# Nanobody variants against a molybdopterin synthase sulfur carrier subunit

The target was the molybdopterin synthase sulfur carrier subunit from Effusibacillus.

Target sequence: MMVSVLSYIPWLQQVNGEYQVDEGTTVYDLLHLVQEQHELDLQWDRDALVGINNRIAKATDILQASDQVVIMMPLNGG

Starting nanobody, numbered sequentially along the chain: QVQLQESGGGLVQAGGSLRLSCAASEHTDDVNATGWFRQAPGKEREFVAAIRLSDDRIYYADSVKGRFTISRDNAKRTQYLQMSSLKPEDTAVYYCAAILTVVDYGRFRISYYWGQGTQVTVSS

A model of the two together, with the target as the first chain:
Amino acid sequence: MMVSVLSYIPWLQQVNGEYQVDEGTTVYDLLHLVQEQHELDLQWDRDALVGINNRIAKATDILQASDQVVIMMPLNGG
Amino acid sequence: QVQLQESGGGLVQAGGSLRLSCAASEHTDDVNATGWFRQAPGKEREFVAAIRLSDDRIYYADSVKGRFTISRDNAKRTQYLQMSSLKPEDTAVYYCAAILTVVDYGRFRISYYWGQGTQVTVSS
Repeated sequence: MMVSVLSYIPWLQQVNGEYQVDEGTTVYDLLHLVQEQHELDLQWDRDALVGINNRIAKATDILQASDQVVIMMPLNGG
Repeated sequence: QVQLQESGGGLVQAGGSLRLSCAASEHTDDVNATGWFRQAPGKEREFVAAIRLSDDRIYYADSVKGRFTISRDNAKRTQYLQMSSLKPEDTAVYYCAAILTVVDYGRFRISYYWGQGTQVTVSS
């Protein structure tokens, strides 16, 4: 199934695009795929806040076909 | 309602230097990052530099690394962009920006606060 990634982090725009993933793929799994594909040295819990469409996502949330995974600046104090 | 005001733009010869300033109308403790973008005629606005406020990590676009330095003075609510070794391709309107993620009841939105811009022109 296909999902999309959209980063709102100005220095992390190379991750934007579509990703082919298996059914049952979690947000956590997708973030690690993205990190590997782009050879990024990120600490996702420090460096990003993640949503699905317009809602904040949990790392354990299961992706659905055509989901847009949004990467944002982390919340202060987080 | 933070308002940002840029200053320090101007005309400079290639190889020269300029320092841009951006003053904020109020303290921005809830902003996630502050920084600079630029827009040349007929091009999209592009990222230049930013400071992540949670840990003061600094990020630069590849085209400016080693030539530009971003800094801030929190007591004055001001950030600075020191530009050195300027090239004609650095010619653009430079915008100060603040970036905020807002979350209500598990929903989110991204807010950008933009200044009005300051022109930098680099002649050969």

All structures and changes in binding described here were computed, and none was measured.

## Positions across the three CDRs

The first variant, D30R+Y59V+F108L, gave a predicted loss against the starting nanobody. It changed one residue in each CDR, reversing a charge and removing two aromatic rings. Neither nanobody could be placed reliably on the target, so no contact explained the result. The start remained the reference, the best design so far and the basis for the next variant.

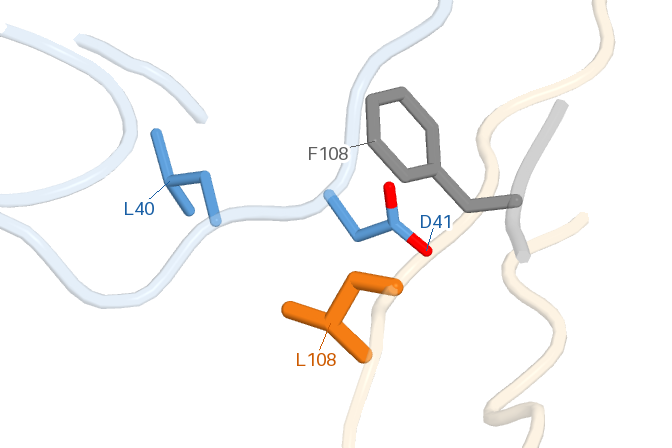
F108L near target L40 and D41, with the old binder laid onto the new pose; the old side chain is gray, the new one orange and the target's residues blue. Dashes in these pictures mark polar contacts in a single prediction; the description keeps to bonds found in a majority of the models.

Y59R, in CDR2, also produced a predicted loss. A flexible cation replaced an aromatic ring, but the binding mode stayed uncertain, and the mutation was dropped.

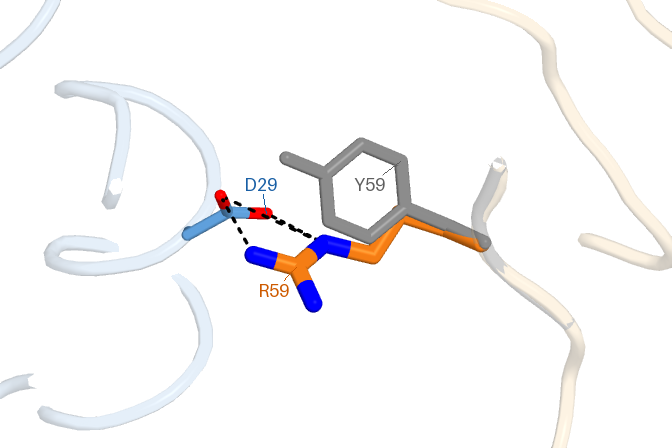
Y59R near target D29, with the old binder laid onto the new pose.

With D55T, again in CDR2, the outcome was another predicted loss. Removing this negative charge left the nanobody without a dependable position on the target, so the cause could not be traced.

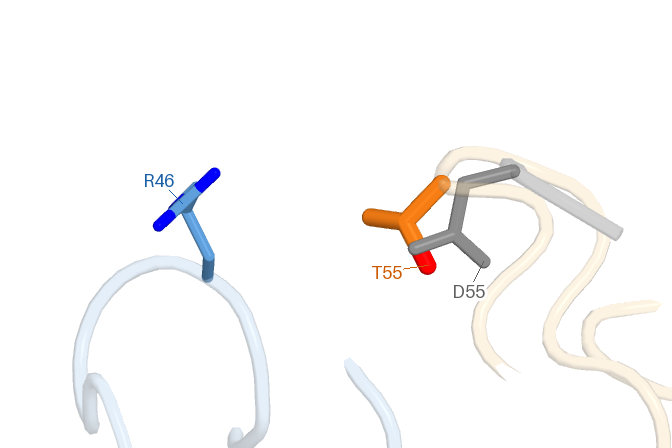
D55T beside target R46.

V31K, in CDR1, brought a predicted gain and became the reference. The nanobody now had a credible placement, in which the backbone of K31 hydrogen-bonded to target N76. Valine has the same backbone groups, so that bond alone did not explain why lysine was preferred. The longer, charged side chain may have suited the loop's shape or exposure better.

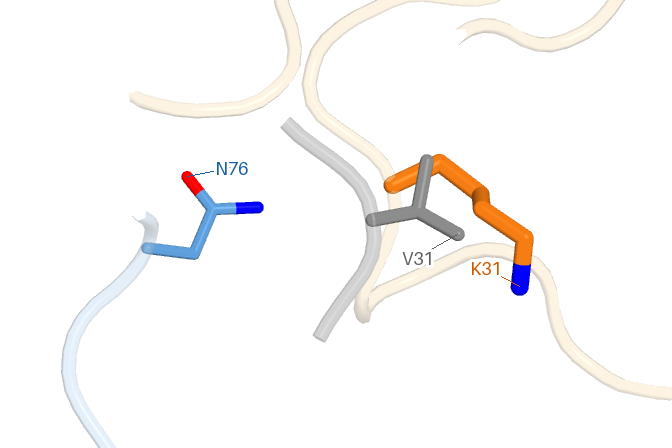
V31K beside target N76.

## CDR3 and the neighbouring loops

Shortening a CDR3 side chain with I110V yielded a predicted gain, and the mutation was carried forward. Valine lay against target Y8 and M72, just as isoleucine had, but its neighbours shifted. Binder F108 reached target G51, binder Y112 formed a hydrogen bond to the backbone of target Y8, and binder R52 met target M73 while binder A33 and I99 left it. Losing one methyl group may have let the loop settle more closely.

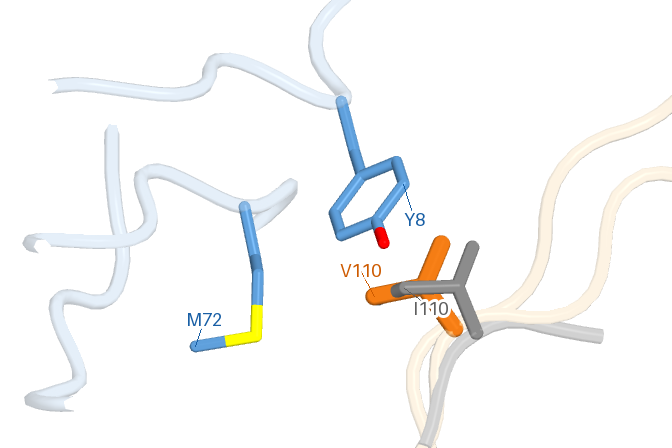
I110V with target Y8 and M72.

The CDR3 combination T101A+F108D+Y112R caused a large predicted loss. In the reference, T101 touched target M72 and L75 and hydrogen-bonded to the backbone of M73, while Y112 rested on target Y8. F108 sat among target G51, N53, N54, R55, I56, V70 and M72, with a main-chain hydrogen bond to N54. The variant could no longer be placed reliably. A carboxylate would be poorly suited to the partly hydrophobic site of F108, although any of the three mutations could have contributed.

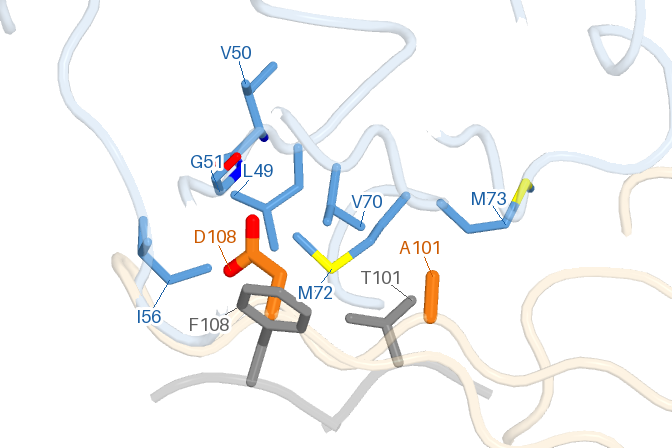
F108D and T101A, with the variant laid onto the earlier design's pose, among target L49, G51, I56, V70, M72 and M73.

A large predicted loss also followed K31S+R107Q+V110I. Binder S31 kept the backbone bond to target N76, but binder D30 and N32 lost their bonds to it. Q107 only grazed target N54 and R55, whereas arginine had lain against R55. I110 still touched target Y8 and M72. Restoring isoleucine undid the previous gain and probably accounted for some of the cost, but the shares could not be separated.

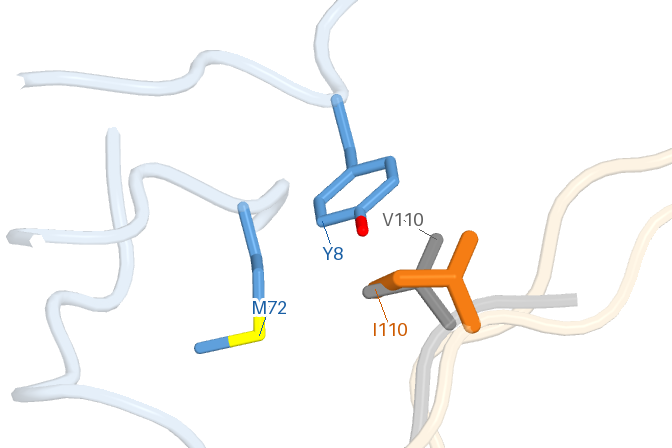
V110I with target Y8 and M72.

On its own, T101V led to a predicted loss and was set aside. Valine resembles threonine in shape and kept the contacts with target M72 and L75, but without a hydroxyl it gave up the hydrogen bond to the backbone of target M73. Binder D30 and N32 also lost their bonds to target N76. In this background, the valine apparently gained no packing to offset the missing polar contact.

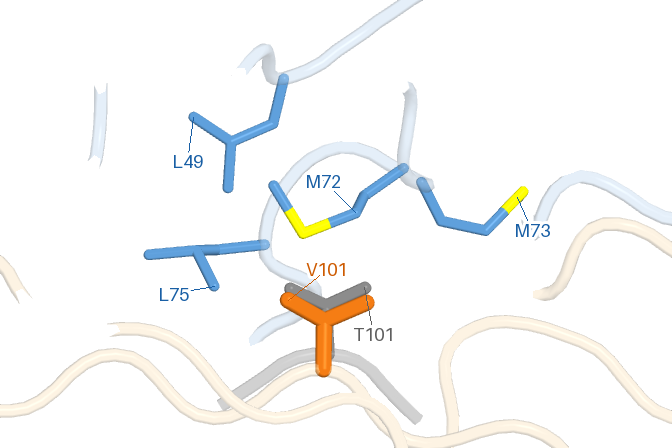
T101V among target L49, M72, M73 and L75.

N32R+Y59I+Y112I, spanning all three CDRs, resulted in a large predicted loss. Binder N32 had touched target M73 and hydrogen-bonded to both N76 and the backbone of P74. Binder Y59 had rested on target W11, and Y112 had both contacted target Y8 and bonded to its backbone. After the mutations, no trustworthy arrangement of the complex remained. Arginine may have been too long for the asparagine's site, and isoleucine could not reproduce a tyrosine's ring or hydroxyl.

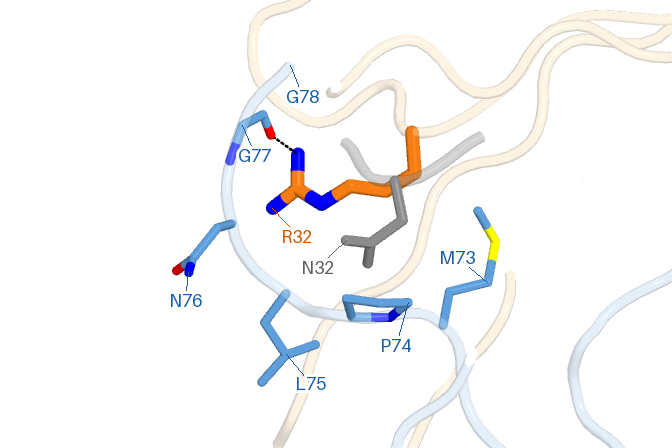
N32R beside the target stretch from M73 to G78.

## Contacts around target W11, M72 and N76

R52N, in CDR2, left predicted binding essentially unchanged and was not adopted. Arginine had touched target W11 and M73 and formed a salt bridge with target D47, whereas asparagine kept only the W11 contact. The salt bridge thus appeared dispensable, perhaps because pairing charges near the solvent barely repays the cost of stripping away their water.

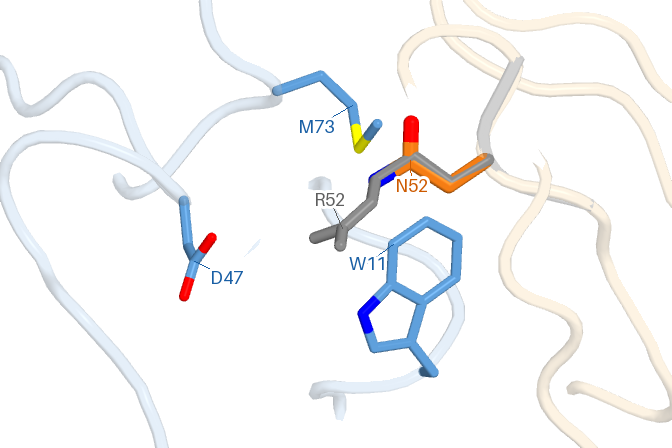
R52N with target W11, D47 and M73.

Tested alone, F108L gave a predicted loss. Leucine kept the main-chain bond to target N54 and the contacts with I56 and M72, and it picked up L49, but it no longer lay against G51, N53, N54, R55 or V70. Binder G106 also lost its main-chain bond to target I56, and binder K31 its bond to target N76. Hydrophobicity alone seemed insufficient here: the broad, flat ring probably filled the site and steadied the surrounding loop.

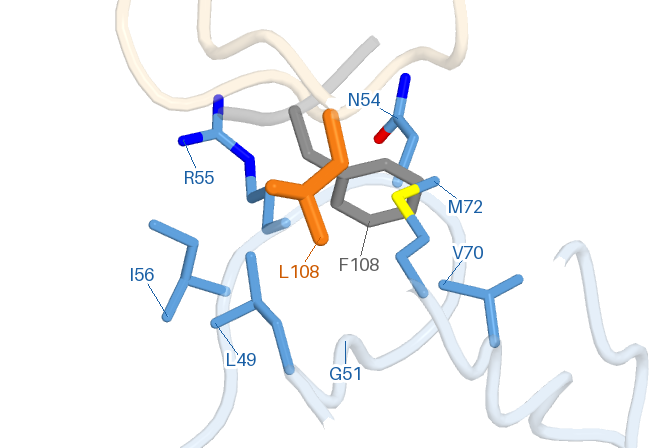
F108L among target L49, G51, N54, R55, I56, V70 and M72.

The CDR1 mutation D30S likewise registered a predicted loss. Aspartate had bonded to target N76 through its backbone, while serine made no lasting contact, and binder N32 lost its bond to N76 too. The aspartate side chain may have helped shape the loop, an indirect role that the contacts could not confirm.

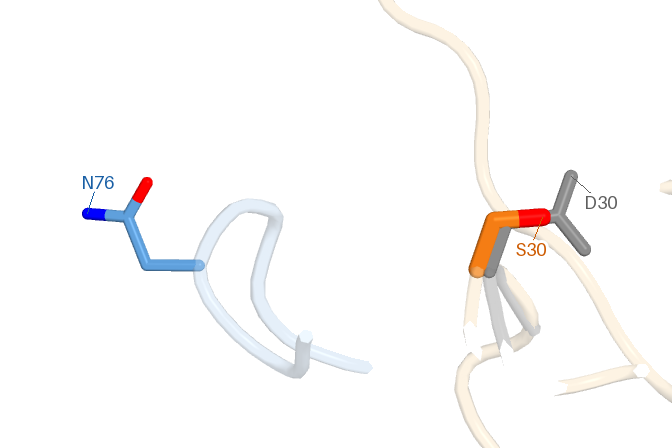
D30S beside target N76.

Y59I made no appreciable difference to predicted binding, so the reference kept its tyrosine. Isoleucine still touched target W11, suggesting that a nonaromatic hydrophobe could serve here. Binder A33 lost contact with W11, and binder D30 and N32 lost their bonds to target N76, so those bonds were evidently not always needed. The result also pointed toward N32R, Y112I or both as the main problem in the earlier triple variant.

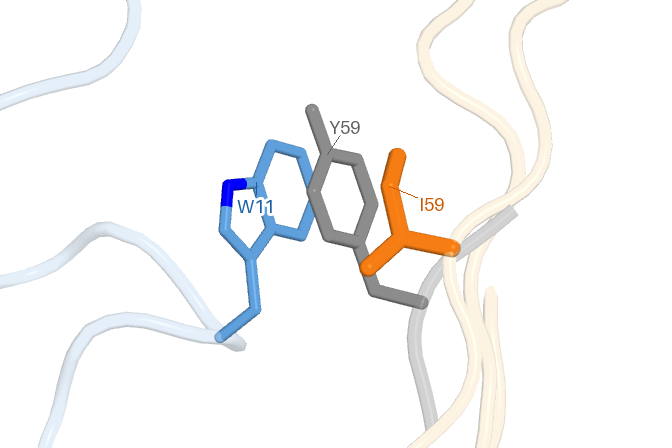
Y59I against target W11.

For N32K, the result was a large predicted loss. Lysine still touched target M73 but made neither of the asparagine's hydrogen bonds, to N76 and to the backbone of P74. The disruption spread: binder D30 and K31 let go of target N76, and binder T101 lost its bond to the backbone of target M73. Together with the variant containing N32R, this suggested that the site suited a short, neutral amide much better than a long cation.

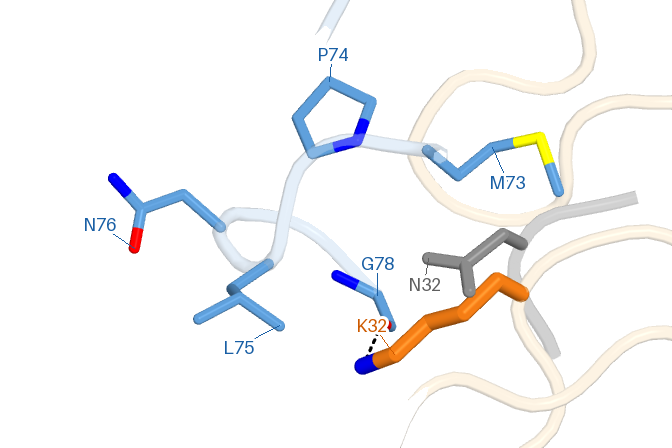
N32K with target M73, P74, L75, N76 and G78.

## CDR3 and the target patch around P10

R107P incurred a predicted loss. Binder R107 had lain against target R55 despite their like charges, whereas proline only brushed target N54 and R55. Arginines can stack through their flat guanidinium groups, so the contact may have been worth more than the repulsion cost. Proline might also have constrained the backbone next to binder F108.

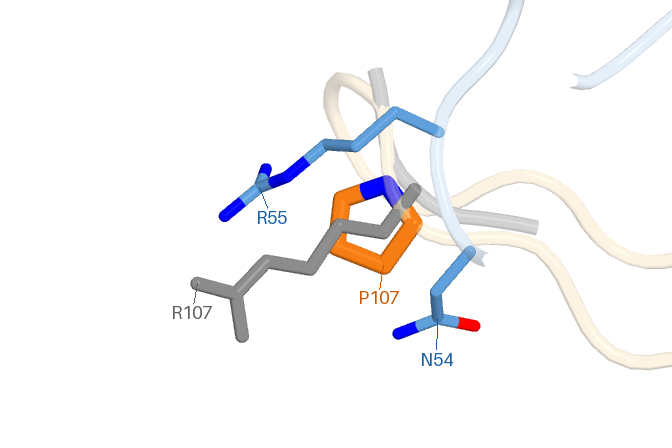
R107P near target N54 and R55.

V103D+G106V+R107D, all in CDR3, produced a large predicted loss. Binder V103 had touched target I56 and L75, but aspartate kept only L75 and put a charge beside a hydrophobic residue. V106 lacked the glycine's main-chain bond to target I56, possibly because a branched residue could not adopt the same conformation. D107 scarcely reached target N54 and formed no salt bridge with R55, despite the opposite charge. Binder F108 also lost touch with target N53. No single mutation could be held responsible.

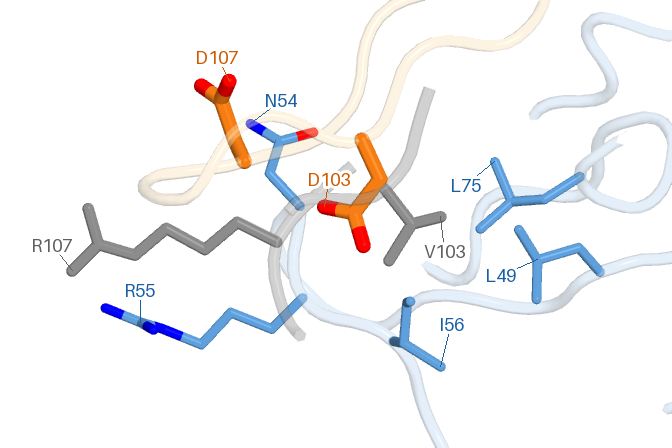
V103D and R107D among target L49, N54, R55, I56 and L75.

The CDR3 variant I99V+T101V+Y105D delivered a predicted gain, and all three mutations entered the reference. V99 kept the isoleucine's contact with target P10, and D105, like the tyrosine, lay at the fringe of target R55. V101 again lacked the threonine's hydrogen bond, but this time it rested against target M73 as well as M72 and L75. Binder D30, K31 and N32 all lost their bonds to target N76.

Because T101V alone had given a predicted loss, the benefit depended on one or both accompanying mutations. The smaller V99 may have let V101 pack more fully, or D105 may have been attracted to target R55 from a distance. Neither was tested alone.

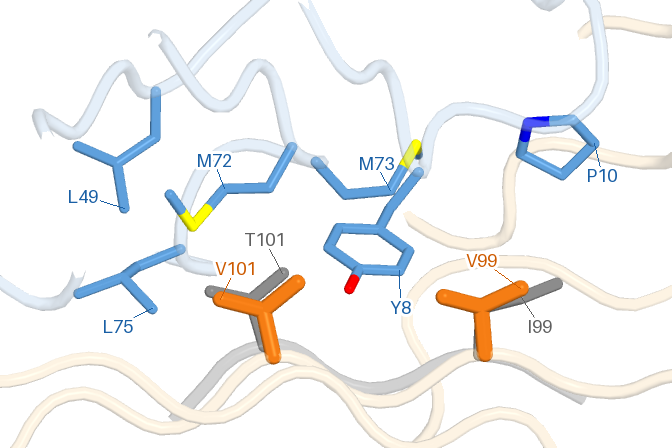
T101V and I99V among target Y8, P10, L49, M72, M73 and L75.

A33S, in CDR1, came out as a predicted loss. Serine kept the alanine's contact with target W11 and added P10, while binder F37 and Y112 reached target Q13. However, binder V101 lost contact with target M73, and Y112 lost its bond to the backbone of target Y8. A hydroxyl was probably a poor match for this nonpolar patch, and the new contacts apparently did not compensate.

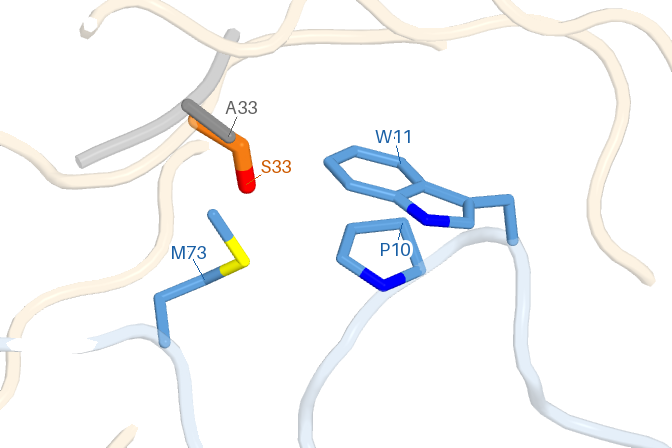
A33S with target P10, W11 and M73.

With V99L came a predicted loss. Leucine retained the contact with target P10 and extended to M73, so the contacts alone did not explain the result. Its extra bulk may have crowded a place where valine fitted comfortably.

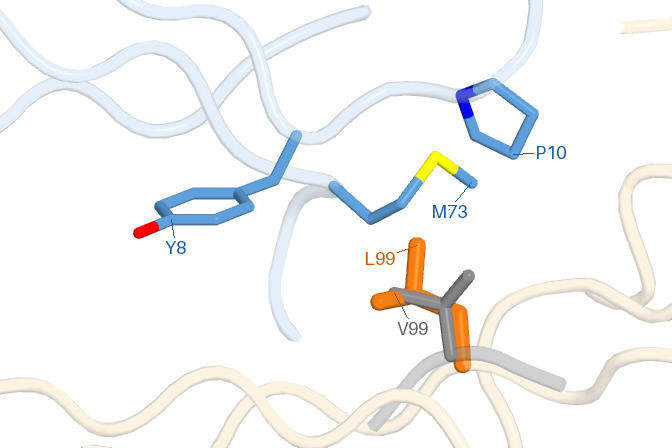
V99L with target Y8, P10 and M73.

## What the target wanted from a binder

The best design carried V31K+I99V+T101V+Y105D+I110V. It showed a large predicted gain over the start and had a confidently modelled interface.

Final nanobody: QVQLQESGGGLVQAGGSLRLSCAASEHTDDKNATGWFRQAPGKEREFVAAIRLSDDRIYYADSVKGRFTISRDNAKRTQYLQMSSLKPEDTAVYYCAAVLVVVDDGRFRVSYYWGQGTQVTVSS

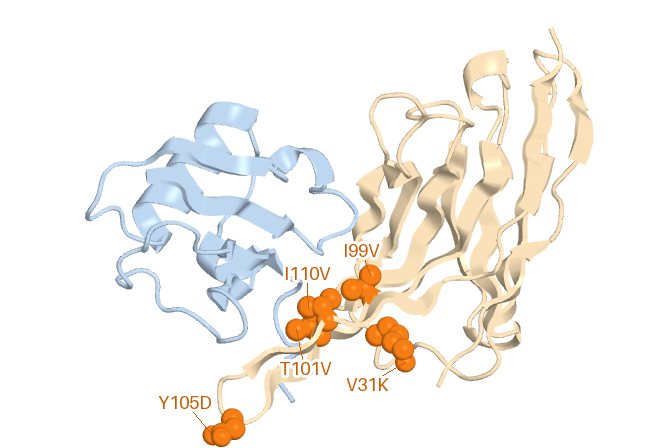
The final complex, with the target in pale blue, the binder in pale orange and the side chains that differ from the start as orange spheres.

The predictions favored a largely hydrophobic interface led by CDR3. Binder F108 supplied an aromatic ring against target G51, I56, V70 and M72, while the backbones of F108 and G106 paired with target N54 and I56. Compact valines suited binder position 99 against target P10 and position 110 against target Y8 and M72. Valine at 101 was favored only in the company of V99 and D105. Binder V103 covered target I56 and L75, and Y112 met target Y8, although both were altered only in combinations.

In CDR1, the predictions favored asparagine at 32, bonded to the backbone of target P74, along with aspartate at 30, lysine at 31 and alanine at 33. Target P10 and W11 were covered by binder residues including A33, A50, R52, Y59 and the framework's F37 and F47. Positions 52 and 59 tolerated replacements that kept the W11 contact.

The changes to avoid were long cations at binder position 32, a hydroxyl at 33, extra bulk at 99 or 110, and loss of the ring at 108. Arginine at 107 was best retained, despite lying next to target R55. Overall, the predictions favored close fit over the salt bridge to target D47 or the hydrogen bonds to target N76, each of which could be given up without a predicted loss.